# A nanobody against a Parcubacteria bAvd-like protein

Our target is a bAvd-like domain-containing protein from the Parcubacteria group, possibly just one domain of it.

Target sequence: MAHKVCEFYKKIYLISPKIPKKDRFGIYLKIENICLEIINLVITASLETKNNKLPILNSARIKIEVLKRLIRIAYELNIIGKKYIILESDLQEISKMANGWIKYLR

The site is mostly helical, with a short loop, and it mixes hydrophobic side chains with charged ones. We approach it with a nanobody of 117 residues.

Starting design: QVQLQESGGGLVEAGGSLRLSCLGSGLFSSIRISGWFRQAPGKEREFVASIISSTGETNYADSVKGRFTISRDNAKNTVYLQMSSLKPEDTAVYYCAGIVRTYPLVWGQGTQVTVSS

Numbering runs sequentially along each chain, with no antibody scheme. Nothing here is measured: structures and binding effects alike are computational predictions.

At the start, the nanobody's I33, F37, I99 and L105 gather around the target's I85. Its CDR2 loop meets the target's K82, and its framework E44 and R45 form salt bridges to the target's K4 and E93. At each step, a script applies edits to the running best, and we compare the two.

## Around the target's I85

We begin with R32Y/S50I/L105T. The nanobody's R32 grazes the target's Y75, S50 brushes K82 and I85, and L105 rests against I85, E88, S89 and Q92. Checked in silico, this looks like a major downgrade. No reliable pose emerges, so we have no new contacts to read. Threonine is shorter and more polar than leucine and may cover that patch poorly, though any of the edits could be responsible.

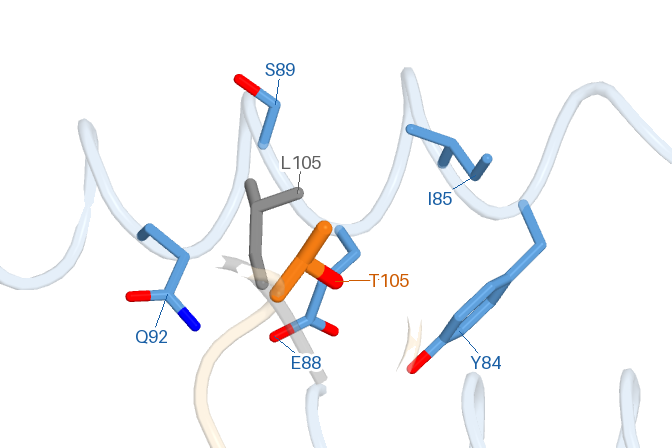
L105T beside the target's Y84, I85, E88, S89 and Q92, with the old side chain gray, the new one orange and target residues blue. Each close-up shows one of several predicted models, with close polar atoms joined by dashes; the discussion ignores those that don't recur across predictions.

Next is I99V/P104T, both in CDR3. I99 lies against the target's Y84, I85 and E88, and P104 against E88. For predicted binding, the pair is very harmful. The model cannot place this variant with confidence. Valine has one carbon fewer than isoleucine, so thinner packing is one possible cause.

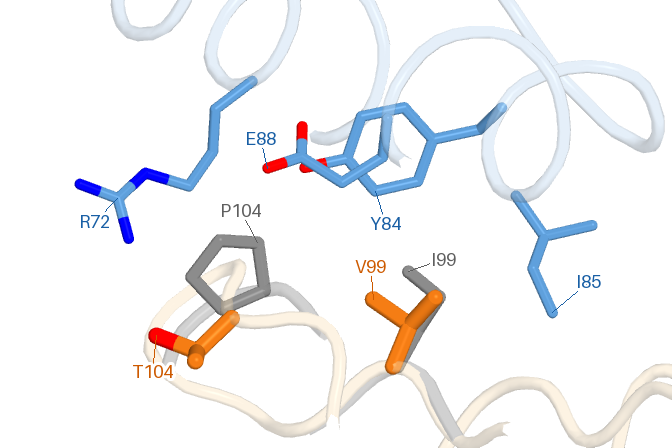
I99V/P104T overlaid on the earlier pose, with the target's R72, Y84, I85 and E88.

Now take G35N/S50I. G35 and S50 both skim the target's I85, and S50 also skims K82. With these edits, predicted affinity falls steeply, and the docking is uncertain. Both add bulk near the target's I85, where there may be little room.

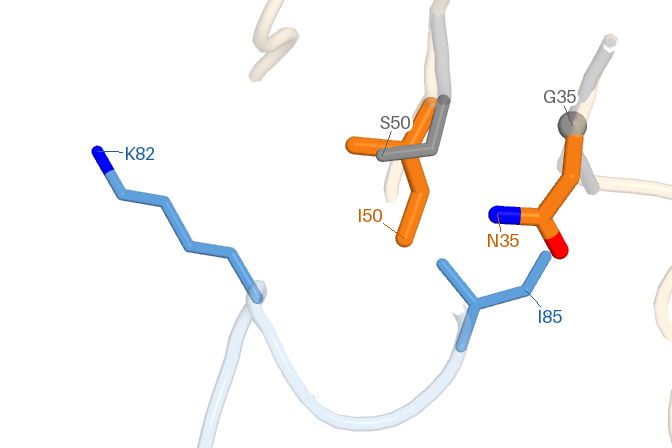
G35N/S50I overlaid on the earlier pose, near the target's K82 and I85.

S50T/A97L changes that same serine along with A97, which also makes only glancing contact with the target's I85. Following these edits, the modelled complex is far less stable, with no dependable pose. Threonine adds just a methyl group and leucine considerably more, so crowding is again plausible.

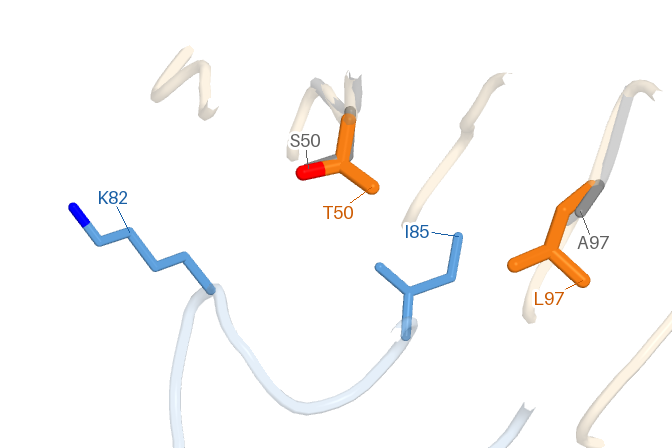
S50T/A97L overlaid on the earlier pose, near the target's K82 and I85.

Then comes I33W/N59R. I33 nestles against the target's Y75, Y84 and I85, while N59 meets K82. In silico, this looks like a large step down, and no convincing complex forms. Tryptophan may be too big for the space, and arginine would bring a positive charge toward the target's lysine.

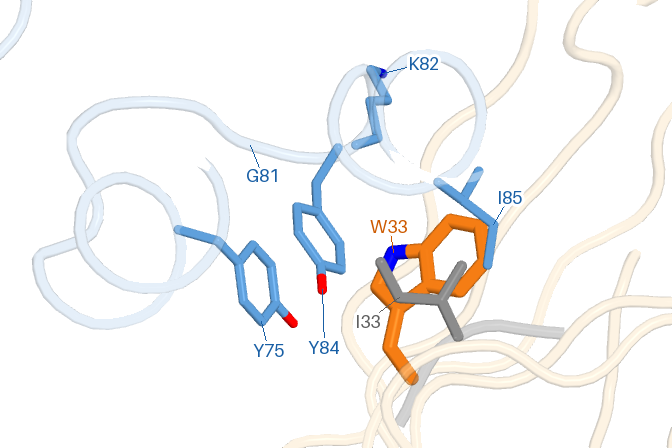
I33W among the target's Y75, G81, K82, Y84 and I85.

Consider G35I/E57D/L105V. G35 grazes the target's I85, E57 grazes K82, and L105 covers the patch from I85 to Q92. The computed effect on binding is severely harmful, again without a trustworthy pose. Filling in the glycine or shortening the leucine could each disturb the fit. The starting design remains the running best.

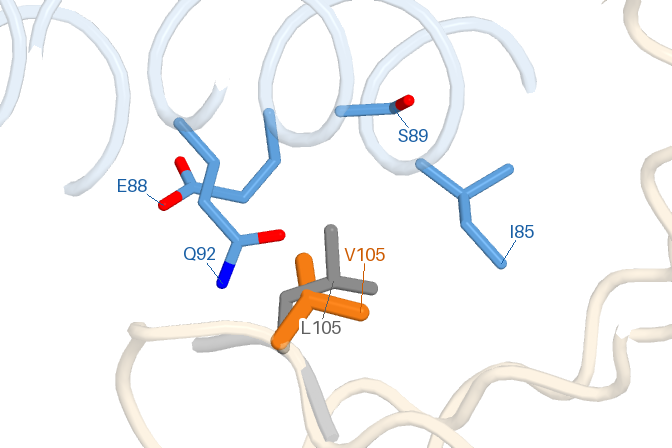
L105V overlaid on the earlier pose, with the target's I85, E88, S89 and Q92.

## CDR1 and CDR3

We turn to S34N/Y103H. S34 only brushes the target's I85, and Y103 has no lasting contact with the target. With this pair, predicted affinity rises, and we have a new running best. N34 still just brushes I85, H103 makes no lasting contact either, and the nanobody's R45 loses its salt bridge to the target's E93. The contacts don't explain the gain.

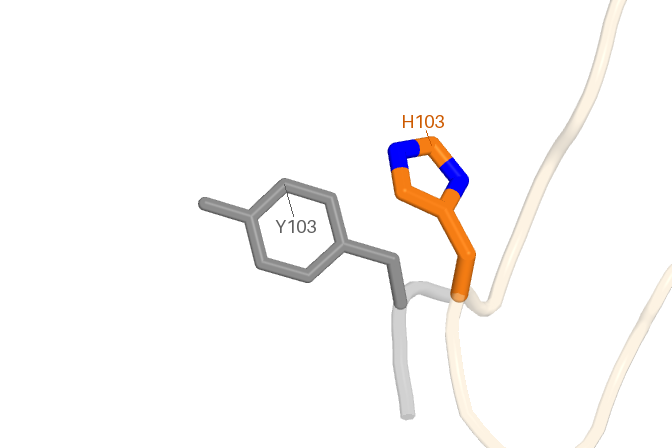
Y103H, with no target residue close enough to be drawn.

On that background we try I99L/P104G. Here I99 touches the target's Y75, Y84, I85 and E88, while P104 lightly meets R72 and E88. After the edits, the predicted complex is less stable, so we set them aside. L99 keeps Y75 and Y84 but lets go of I85 and E88, and G104 only skims E88. Leucine is isoleucine's isomer, which suggests that the position of the branch matters, although glycine may also loosen the loop.

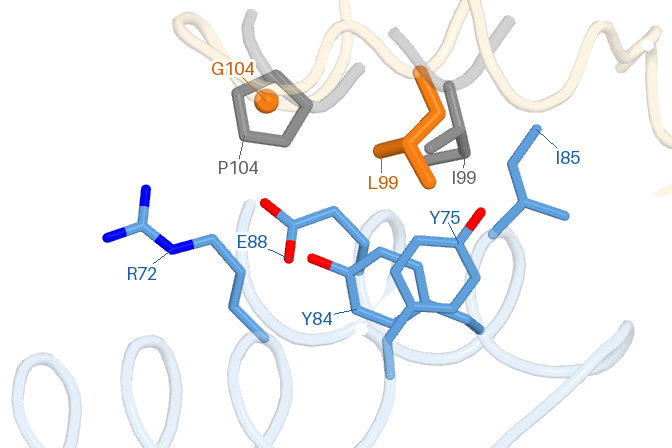
I99L/P104G with the target's R72, Y75, Y84, I85 and E88.

V100L/H103Y alters two residues that have no persistent target contact. Checked computationally, it looks like a downgrade, and we drop it. L100 still makes no firm contact. The restored Y103 leans on the target's K68 and E88 and hydrogen-bonds to E88, while the nanobody's L105 loses Q92. Perhaps tyrosine draws the loop into a less suitable position. Notice that a new hydrogen bond doesn't guarantee a better design.

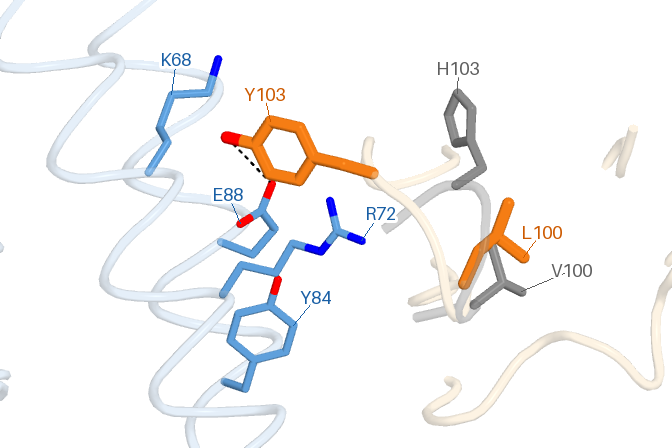
V100L/H103Y with the target's K68, R72, Y84 and E88.

Now R32I/I33Q/V100T. R32 grazes the target's Y75, I33 sits against Y75, Y84 and I85, and V100 has no regular partner. For predicted binding, the combination is beneficial, and it becomes the running best. I32 now presses on Y75. Q33 lies against Y84 and hydrogen-bonds to the target's backbone at G81 and I85, and the backbone of T100 hydrogen-bonds to R72. A salt bridge from the nanobody's E57 to K82 is lost. Plausibly, I32 takes over the hydrophobic contact while glutamine's amide satisfies backbone groups, but we can't divide the credit.

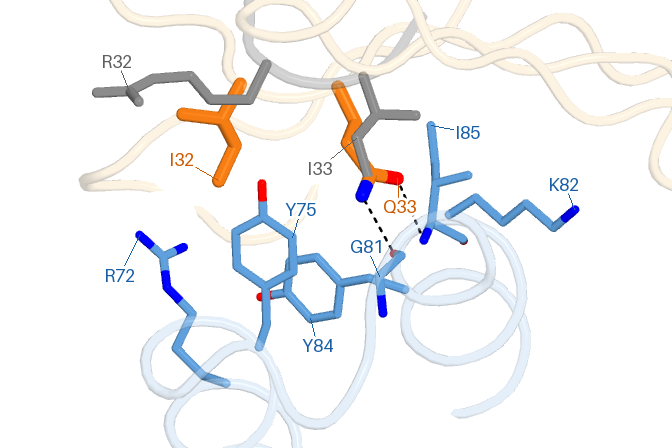
R32I/I33Q with the target's R72, Y75, G81, K82, Y84 and I85.

## The loop tips and the target's R72

Next we have S54A/T102S. S54 makes no sustained target contact, and T102 just reaches the target's R72. With these edits, predicted affinity stays about where it was, and we keep the running best. A54 remains out of contact and S102 still skims R72. The salt bridge between the nanobody's R45 and the target's E93 returns, with no evident benefit.

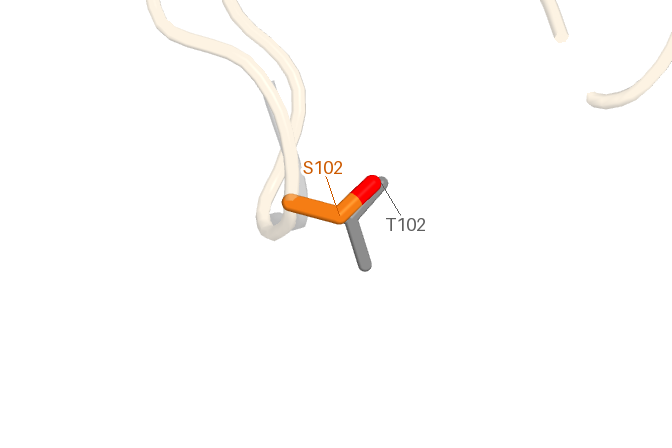
T102S, with no target residue near enough to show.

T55S/T102S pairs that same CDR3 edit with one at T55, which has no stable target contact. The modelled complex is about equally stable, and the running best stands. Neither serine holds on to the target. These threonine methyl groups probably contribute little to the interface.

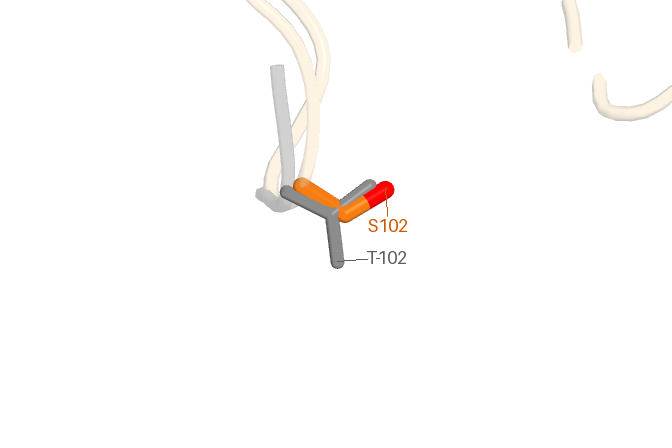
T102S in this pairing, again with no target residue in drawing range.

Then T100Y/L105H. T100 hydrogen-bonds through its backbone to the target's R72, and L105 rests on I85 and S89. In silico, this looks like a heavy downgrade, so we leave it. Y100 loses the hydrogen bond and merely grazes R72. H105 touches E88, S89 and Q92 but no longer I85, while the nanobody's W107 gains contact with S89. Polar histidine may be a poor substitute for leucine beside the target's hydrophobic I85, and the lost bond may add to the cost.

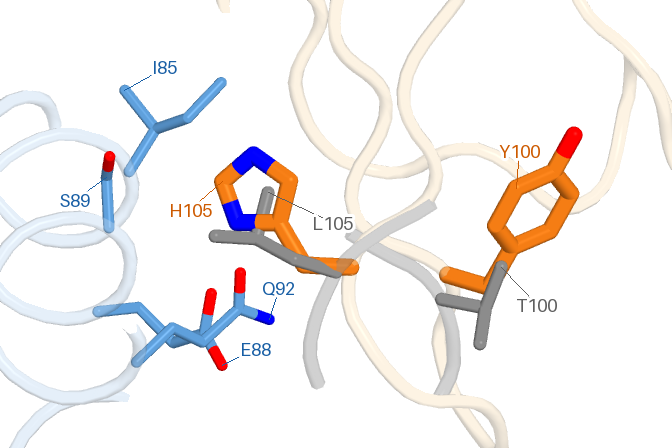
T100Y/L105H with the target's I85, E88, S89 and Q92.

Now T102S/P104R, where T102 brushes the target's R72 and P104 brushes E88. For binding, the pair is predicted to be beneficial, and we carry it forward. S102 still brushes R72, and R104 finds no steady partner. But their neighbor H103 now packs against the target's R72, Y75 and Y84 and hydrogen-bonds to Y84. Meanwhile, the nanobody's Q33 loses Y84, and its T100 and R101 lose backbone hydrogen bonds to R72. Replacing proline may let the loop settle differently. The earlier T102S pairings changed little, which points toward P104R without isolating it.

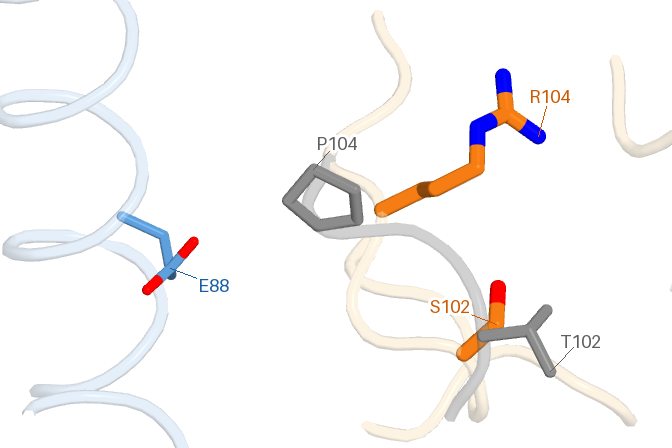
T102S/P104R near the target's E88.

## From the target's Y75 to Q92

G35M/L105Y changes the glycine that skims the target's I85 and the leucine now lying on I85, S89 and Q92. With these edits, predicted affinity drops sharply, and we discard them. The model finds no credible pose. Both replacements are larger, so they may overfill the space around I85.

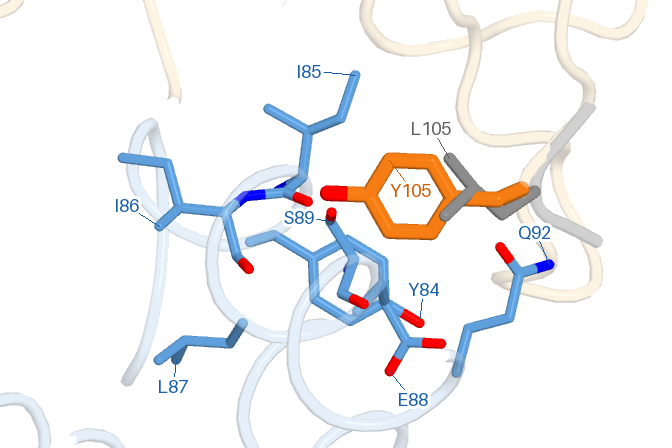
L105Y overlaid on the earlier pose, with the target's Y84, I85, I86, L87, E88, S89 and Q92.

Take S102Y/H103E. S102 grazes the target's R72, and H103 sits against R72, Y75 and Y84, with its hydrogen bond to Y84. Following these edits, the computed complex is much less stable, and the running best holds. Y102 still only grazes R72. E103 touches R69 and R72 and forms a salt bridge with R69, but leaves both tyrosines. Elsewhere, the nanobody's Q33 gains packing on I85 and R101 regains its backbone bond to R72, while L105 loses I85 and W107 loses S89. The salt bridge apparently cannot repay the lost packing and the bond to Y84.

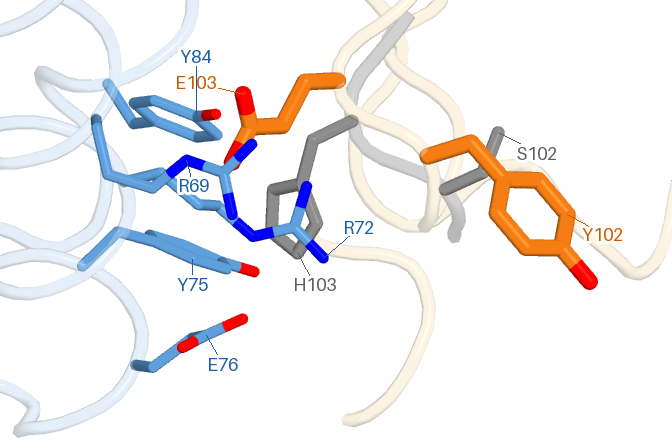
S102Y/H103E with the target's R69, R72, Y75, E76 and Y84.

Now Q33I/H103F. Q33 hydrogen-bonds to the target's backbone at G81 and I85, and H103 packs on R72, Y75 and Y84 while bonding to Y84. Checked in silico, this looks like a large downgrade. I33 packs on Y75, Y84 and I85, F103 on R72, Y75, E76 and Y84, and the nanobody's L105 picks up E88. So packing is extensive, but neither new side chain can make the old hydrogen bonds, and that is the likely cost.

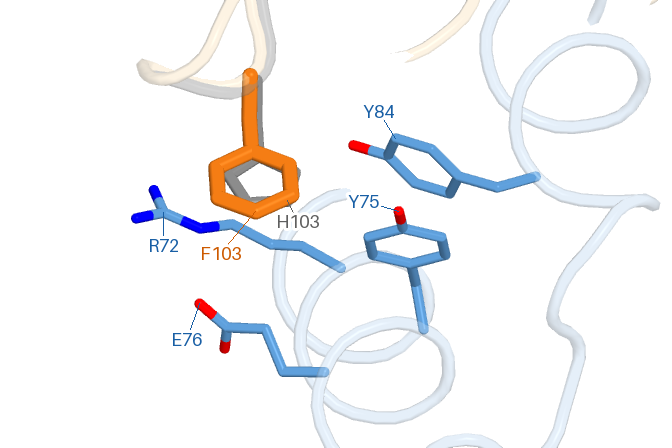
Q33I/H103F, showing position 103 with the target's R72, Y75, E76 and Y84.

## What this target wants

The overall best carries R32I/I33Q/S34N/V100T/T102S/Y103H/P104R. It is predicted to bind far better than the start, with a confidently modelled interface.

Final design: QVQLQESGGGLVEAGGSLRLSCLGSGLFSSIIQNGWFRQAPGKEREFVASIISSTGETNYADSVKGRFTISRDNAKNTVYLQMSSLKPEDTAVYYCAGITRSHRLVWGQGTQVTVSS

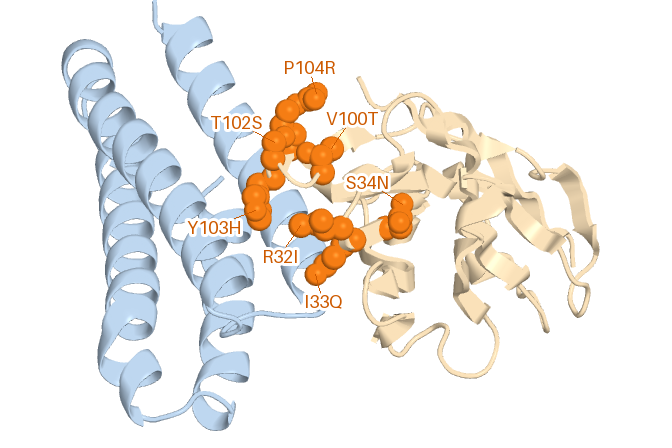
The whole final complex, with the target pale blue, the binder pale orange and side chains that differ from the start as orange spheres.

Edits always come in groups here, so preferences at single positions are inferences. The predictions favor hydrophobic cover for the target's I85, with isoleucine at nanobody position 99 and leucine at 105. Beside that, they favor side chains that can hydrogen-bond: glutamine at 33 for the target's backbone at G81 and I85, and histidine at 103 for its Y84. Isoleucine at 32 covers the target's Y75.

The rest of the interface comes from residues the final design shares with the start. The nanobody's F37 and F47 cover the target's I85 and I86, R45 and W107 hydrogen-bond to S89 and Q92, and E44 pairs with K4. Its I52, E57 and N59 surround the target's K82, with E57 forming a salt bridge.

Small edits at nanobody positions 54, 55 and 102 appear tolerated. The predictions argue against adding bulk at 35, 50 or 97, against reshaping 99 or 105, and against trading the hydrogen bonds at 33 and 103 for extra packing or a salt bridge.